# Reshaping a minibinder for a cupin domain

The target is a cupin domain-containing protein from Bacteroidota.

Target sequence: MNLKDLHTENKAVQTSILFEPTEKVISLQIAKGEQLKEHLTKIPALLVCVSGKAAFNDENEQKINLQSGGFVKIEPNVKHWIDAFEDSNFLLIK

Starting binder: GEEEELLEEKKEILQLNDDIRAELYLYKYKLYKKLYIYKYKKDKNGKYKPYDFTIIIKFRKNKDGKYVFEKVTVYYPDGSKKTLENLFYN

In silico complex, binder last:
């Protein structure tokens, strides 16, 4: 499966679920110069950068630069956002 | 040691562009799951070779019967690695 065929909507930020049912592995794509806007989740997640260049930011002033192979643990109930500096593909695992 | 029985295997191939793809393998065992993420680049002969990283993520079934993150390891081509362990989770 080609990622361009998986993420076919005309949206700056797209998600697709790859596996179910107990753990979710979500394909997340953020276009260059775009942002996954501030939000939080109730459960922990692992964000893995597969390609591109981005910054993970949270309300506790943590800033993590992400490039291919980089990852960050997303803590529950902590507001966070992601700024993509290049077209970026991530796996979000929760 | 005693071999764990593989109960389920799932595979997904993600083509990132014409030359680069990621392959995901999810293996389910009785008490844990492993997710392998391989990245490959197509060489001049059209064959995919290991590229950039390999990531292994282990999930362990907790006391409530839910699978929770236990460990992630990223292996890089220079032989270095990065590891995060969830030693105190639940």
């Amino acid at each position: 499966m080609n990622l361009k065929d998986l993420h076919t909507e005309n949206k700056a930020v797209q998600t697709s679920i790859l596996f179910e049912p107990t753990e979710k592995v979500i394909s997340l794509q953020i276009a260059k110069g775009e942002q996954l806007k501030e939000h939080l989740t109730k459960i922990p997640a692992l964000l893995v950068c597969v390609s591109g260049k981005a910054a993970f930011n949270d309300e506790n002033e943590q800033k993590i630069n992400l490039q291919s192979g980089g990852f960050v643990k997303i803590e529950p109930n902590v507001k966070h956002w992601i700024d993509a500096f290049e077209d970026s593909n991530f796996l979000l695992i929760k | 040691g005693e071999e764990e029985e593989l109960l389920e295997e799932k595979k997904e191939i993600l083509q990132l562009n014409d030359d680069i793809r990621a392959e995901l393998y999810l293996y389910k065992y009785k008490l844990y799951k492993k997710l392998y993420i391989y990245k490959y680049k197509k060489d001049k002969n059209g064959k995919y070779k290991p590229y950039d990283f390999t990531i292994i993520i282990k999930f362990r079934k907790n006391k409530d019967g839910k699978y929770v993150f236990e460990k992630v390891t990223v292996y890089y081509p220079d032989g270095s690695k990065k590891t995060l362990e969830n030693l105190f989770y639940n």

Every structure and outcome here comes from computation, not from measurement.

## The binder's last strand

Round 1. With the starting binder as the template, what happens with p.Glu85Asp, at a position that has no lasting contact with the target?

Prediction: It makes little difference, and the template stays. Asp85 keeps the charge and is just as uninvolved, which probably explains the tie.

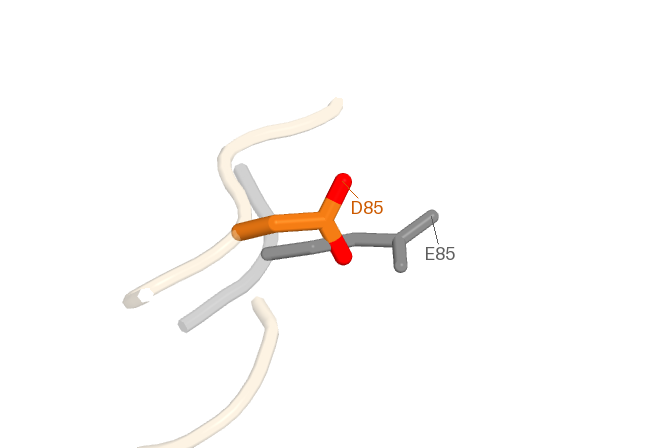
The p.Glu85Asp site, with the old side chain gray and the new one orange; target residues, blue in close-ups, are too distant to appear. Only one of the repeated predictions is pictured each time, with dashes for its possible hydrogen bonds; some don't hold up in repeat predictions, and the text doesn't count them.

Round 2. Binder Leu84 rests against target Phe71 and Lys73. How does p.Leu84Val fare?

Prediction: It draws level and is not kept. The binder shifts, but Val84 reaches both partners, so a shorter hydrophobic side chain seems sufficient.

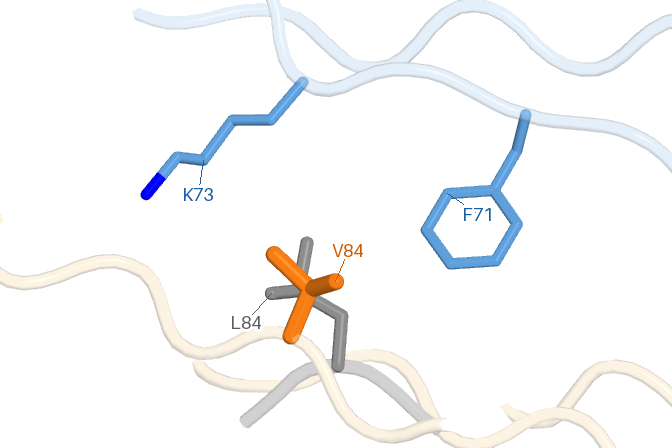
The p.Leu84Val change beside target Phe71 and Lys73.

## Around target Leu46, Val50 and Ser68

Round 3. What does p.Ile57Trp do to a binder strand position that touches target Leu46?

Prediction: It is expected to hurt badly and is dropped. No reliable binding arrangement emerges, possibly because the broad indole ring cannot fit where isoleucine does.

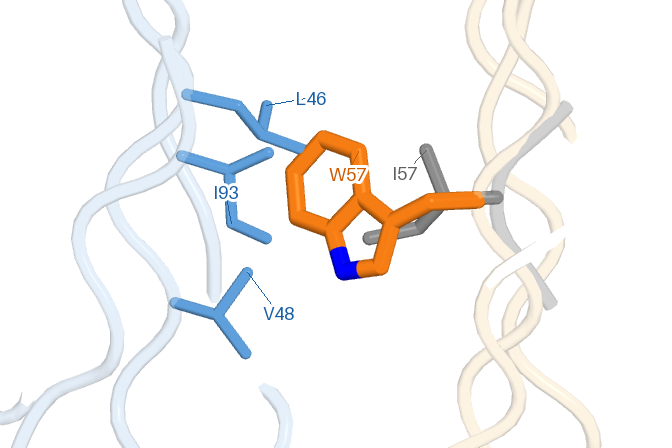
The p.Ile57Trp variant laid onto the earlier pose, with target Leu46, Val48 and Ile93.

Round 4. Asp52, in a binder loop, hydrogen-bonds to target Ser68. What follows from p.Asp52Arg?

Prediction: The variant comes out far behind and is discarded. It has no convincing placement on the target. A long, positive arginine probably cannot replace a short carboxylate that accepts a hydrogen bond.

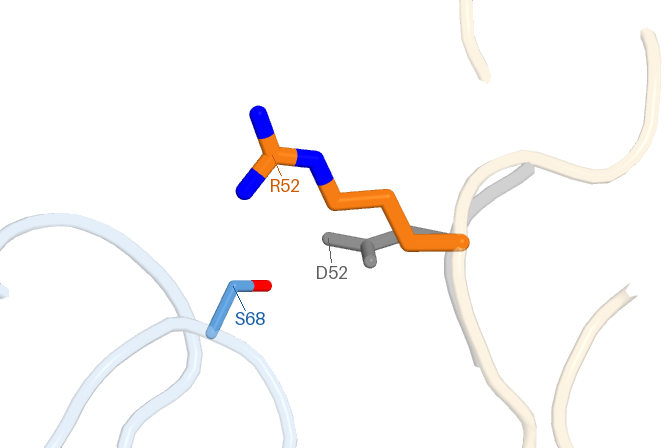
The p.Asp52Arg variant laid onto the earlier pose, with target Ser68.

Round 5. Phe69, on a binder strand, lies against target Lys73. How does p.Phe69Ile compare?

Prediction: The two are about even, so phenylalanine stays. Ile69 touches target Leu46 instead, while binder Leu87 and Phe88 pick up target Lys73. These exchanges may cancel out.

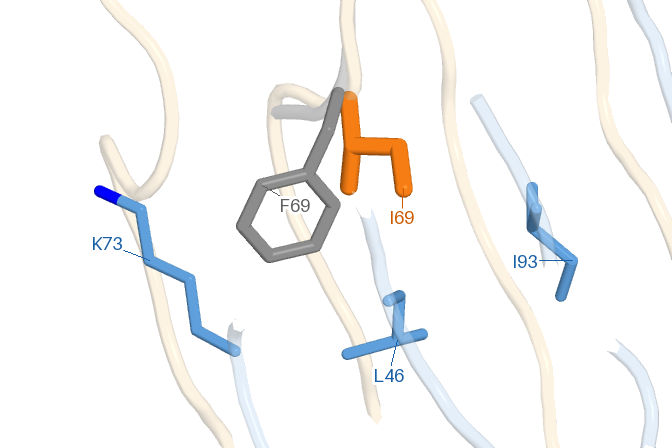
The p.Phe69Ile change with target Leu46, Lys73 and Ile93.

Round 6. Binder Ala22 grazes target Val50, and on another strand binder Val74 meets target Phe71. What comes of p.Ala22Leu/p.Val74Ala?

Prediction: The pair is expected to help and becomes the template. Leu22 settles against target Val50, which binder Leu16 releases. Ala74 still meets target Phe71, and binder Ile55 now reaches target Gly69. Leucine may fill a gap while alanine allows a closer approach, but neither change is tested alone.

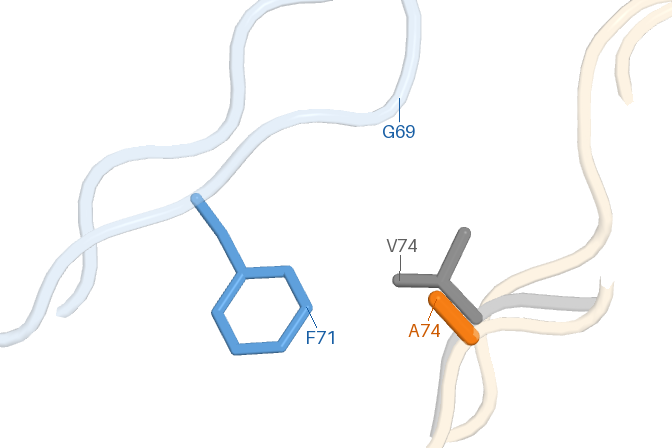
The p.Val74Ala change with target Gly69 and Phe71.

Round 7. Binder Phe69 still leans on target Lys73. What about p.Phe69Trp?

Prediction: Tryptophan comes out ahead and joins the template. It keeps target Lys73 and adds target Ala45 and Leu46, while binder Ile57 gains target Ile93. The larger ring probably spans a patch that phenylalanine and isoleucine each cover only in part.

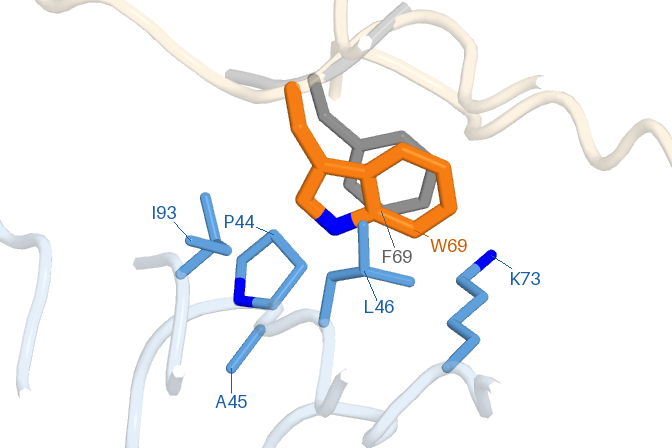
The p.Phe69Trp change among target Pro44, Ala45, Leu46, Lys73 and Ile93.

Round 8. How does the template respond to p.Asp52Lys, which replaces the loop's hydrogen-bond partner for target Ser68?

Prediction: This is expected to hurt severely and is not adopted. As with arginine, the complex cannot be modelled with confidence. Both results suggest a need for the short acceptor, although length and charge cannot be separated.

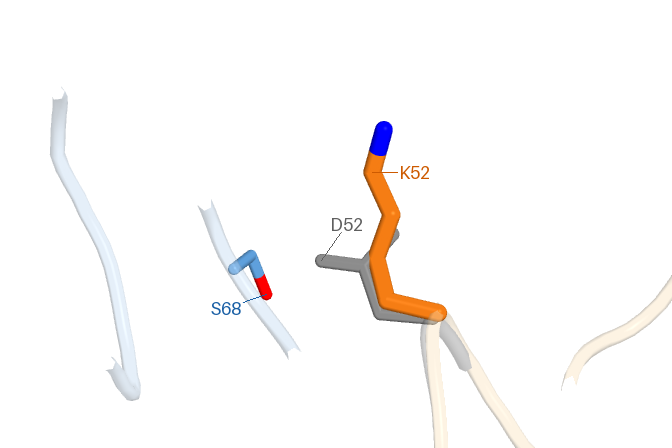
The p.Asp52Lys change beside target Ser68.

Round 9. Binder Ile55 extends from its strand to target Gly69. What is the effect of p.Ile55Gln?

Prediction: Glutamine comes out far behind, so isoleucine remains. No dependable bound structure appears. Burying a polar amide without hydrogen-bond partners is a plausible cost.

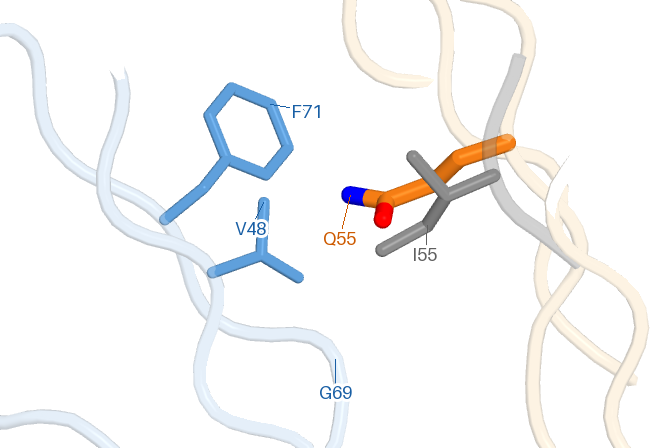
The p.Ile55Gln change with target Val48, Gly69 and Phe71.

Round 10. On the same binder strand, Phe53 covers target Val50, Ser68 and Gly69. Where does p.Phe53Ser land?

Prediction: It lands far behind the template and is set aside. Ser53 only brushes target Gly69. A small polar side chain apparently cannot replace the broad surface of the ring.

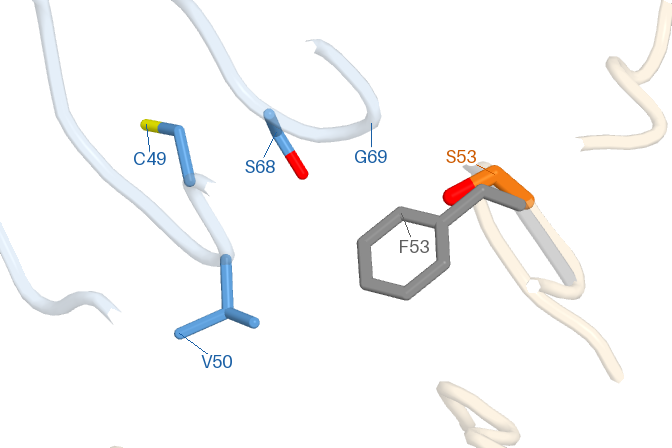
The p.Phe53Ser change with target Cys49, Val50, Ser68 and Gly69.

## The target's Phe19 loop and strand surface

Round 11. Binder Leu26 touches target Phe19 and Glu23, and on the next strand binder Lys33 forms a salt bridge with that glutamate. What does p.Leu26Ala/p.Lys33Met bring?

Prediction: Together they are expected to hurt greatly, and neither is kept. Ala26 makes no lasting contact, Met33 touches target Pro21, and the binder shifts, with its Lys10 and Glu12 leaving target Phe19. Lost packing, the lost charge pair or both could be responsible.

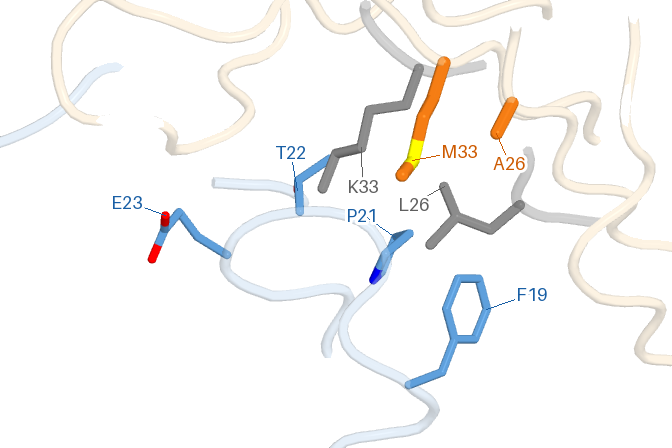
The p.Leu26Ala/p.Lys33Met changes with target Phe19, Pro21, Thr22 and Glu23.

Round 12. Binder strand residues Phe59 and Ala74 contact target Ile93 and Phe71, respectively. How does p.Phe59Met/p.Ala74Leu fare?

Prediction: This pair comes out far behind, leaving the template unchanged. Met59 hardly reaches target Ile93. Leu74 retains target Phe71, but binder Ile55 and Tyr76 no longer rest on target Gly69. Leucine may prop the surfaces apart, though losing the ring at position 59 could matter as much.

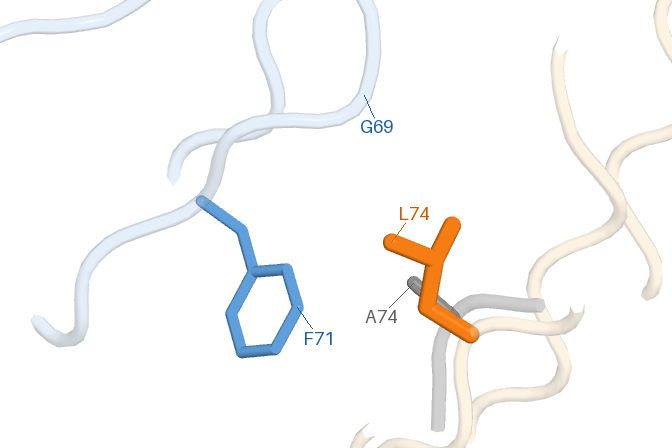
The p.Ala74Leu change with target Gly69 and Phe71.

Round 13. Binder Phe53 sits over target Val50, Ser68 and Gly69, and binder Ile57 against target Leu46 and Ile93. What happens with p.Phe53His/p.Ile57Phe?

Prediction: The combination is expected to hurt sharply and is dropped. Its position on the target is uncertain. Histidine's polarity and phenylalanine's bulk echo the earlier changes at these sites, so either could be at fault.

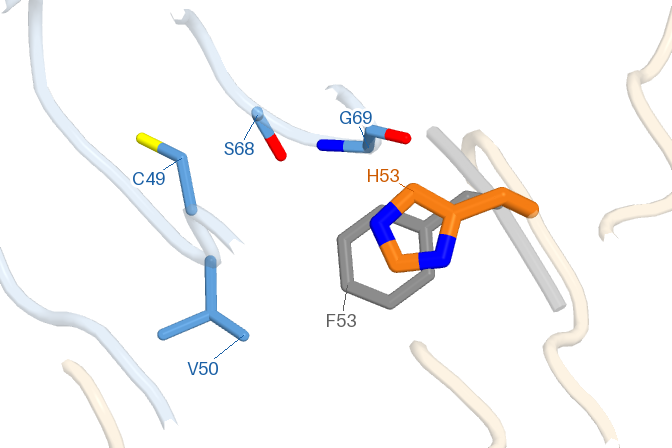
The p.Phe53His change with target Cys49, Val50, Ser68 and Gly69.

Round 14. Glu12, on the binder's first strand, lies against target Phe19. What does the charge reversal p.Glu12Lys do?

Prediction: Lysine comes out ahead and is carried forward. It touches target Leu18 and Phe19 and hydrogen-bonds to that leucine's backbone. The likely advantage is a hydrocarbon stem suited to nonpolar neighbours, ending in an amine that can donate to a backbone carbonyl.

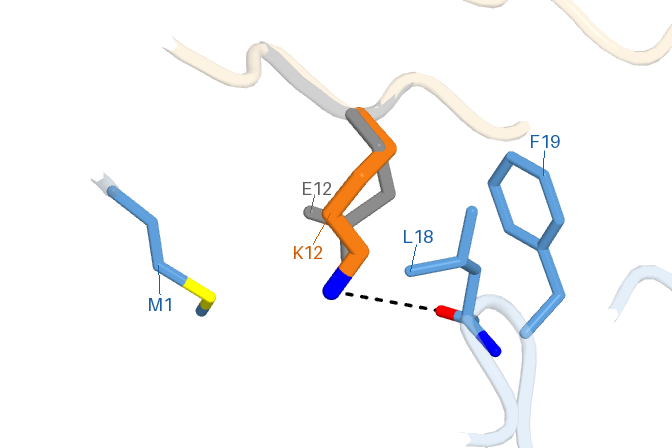
The p.Glu12Lys change with target Met1, Leu18 and Phe19.

## The rim and the core

Round 15. Asp64 sits in a binder loop with no persistent target contact. Does p.Asp64Lys matter?

Prediction: The result is essentially unchanged, and so is the template. Lys64 also finds no steady partner, which probably explains why this charge reversal passes unnoticed.

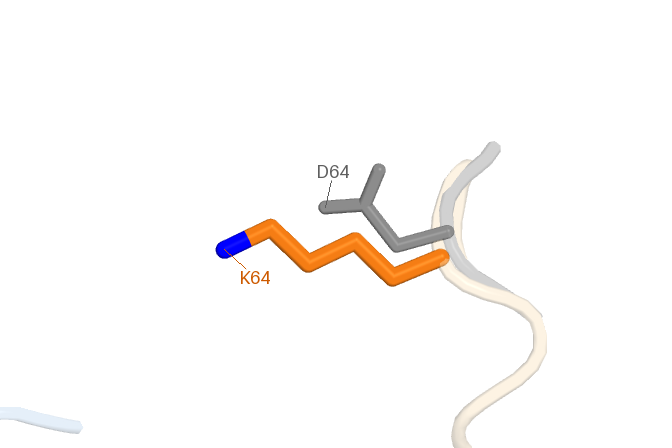
The p.Asp64Lys site, with no target residue near enough to draw.

Round 16. Binder Ile57 contacts target Leu46 and Ile93, while binder Tyr76, on the next strand, touches target Gly69 and hydrogen-bonds to its backbone. What follows from p.Ile57Val/p.Tyr76Phe?

Prediction: The variant comes out far behind and is rejected. Both residues keep their packing partners, but Phe76 lacks the hydroxyl for the hydrogen bond. The binder shifts, and its Lys28 loses a salt bridge to target Glu23. The missing hydroxyl may be the cause, though looser packing by valine cannot be excluded.

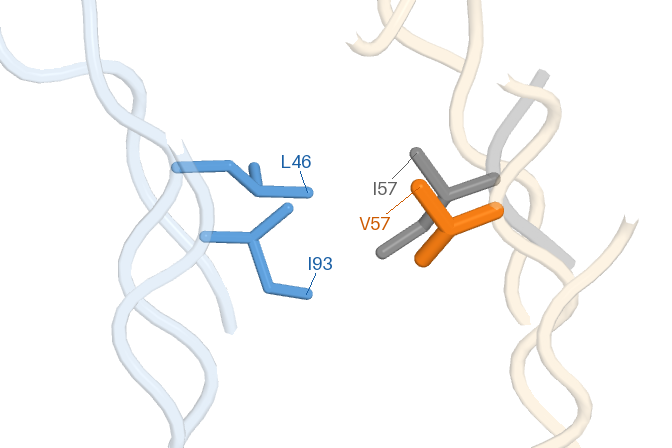
The p.Ile57Val change with target Leu46 and Ile93.

Round 17. Leu14, on the binder's first strand, touches target Met1, Leu3 and Leu18. How does p.Leu14Val compare?

Prediction: It is roughly a tie, and leucine stays. Val14 holds target Leu3 and Leu18, while binder Lys12 picks up target Met1, perhaps compensating for valine's shorter reach.

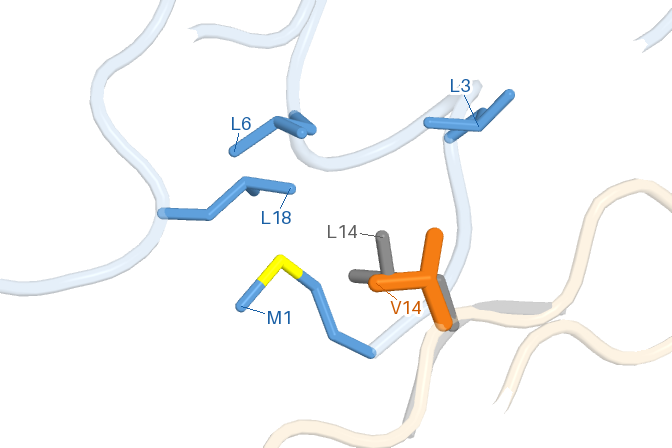
The p.Leu14Val change with target Met1, Leu3, Leu6 and Leu18.

## What this target wants from a binder

The best design is the template from round 14, carrying p.Glu12Lys/p.Ala22Leu/p.Phe69Trp/p.Val74Ala. It comes out far ahead of the starting binder in the prediction, with a confidently modelled interface.

Final binder: GEEEELLEEKKKILQLNDDIRLELYLYKYKLYKKLYIYKYKKDKNGKYKPYDFTIIIKFRKNKDGKYVWEKVTAYYPDGSKKTLENLFYN

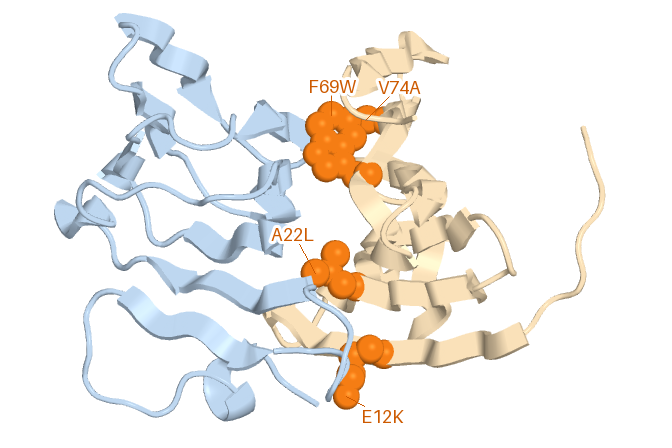
The final complex, with the target pale blue, the binder pale orange and side chains that differ from the start as orange spheres.

The predictions favor a closely fitted hydrophobic face on the binder's strands: Phe53 over target Val50, Ile55 at target Gly69, and Ile57 against target Leu46 and Ile93. A large aromatic at binder position 69 suits the patch from target Pro44 to Leu46 and Lys73. Binder Leu22 and Ala74 are favored as a pair.

Around that face, they favor specific polar partners, notably binder Asp52 for target Ser68 and binder Lys12 for the backbone of target Leu18. Binder Gln15, never varied, pairs its backbone with target Met1 and Leu3. Binder Leu26, Lys33, Phe59 and Tyr76 also look worth keeping, although each is changed only alongside another residue.

Binder positions 14 and 84 tolerate valine, and the changes at 64 and 85 have little predicted effect. The predictions argue against a long positive side chain at binder position 52, polar replacements at 53 or 55, and a bulky ring at 57.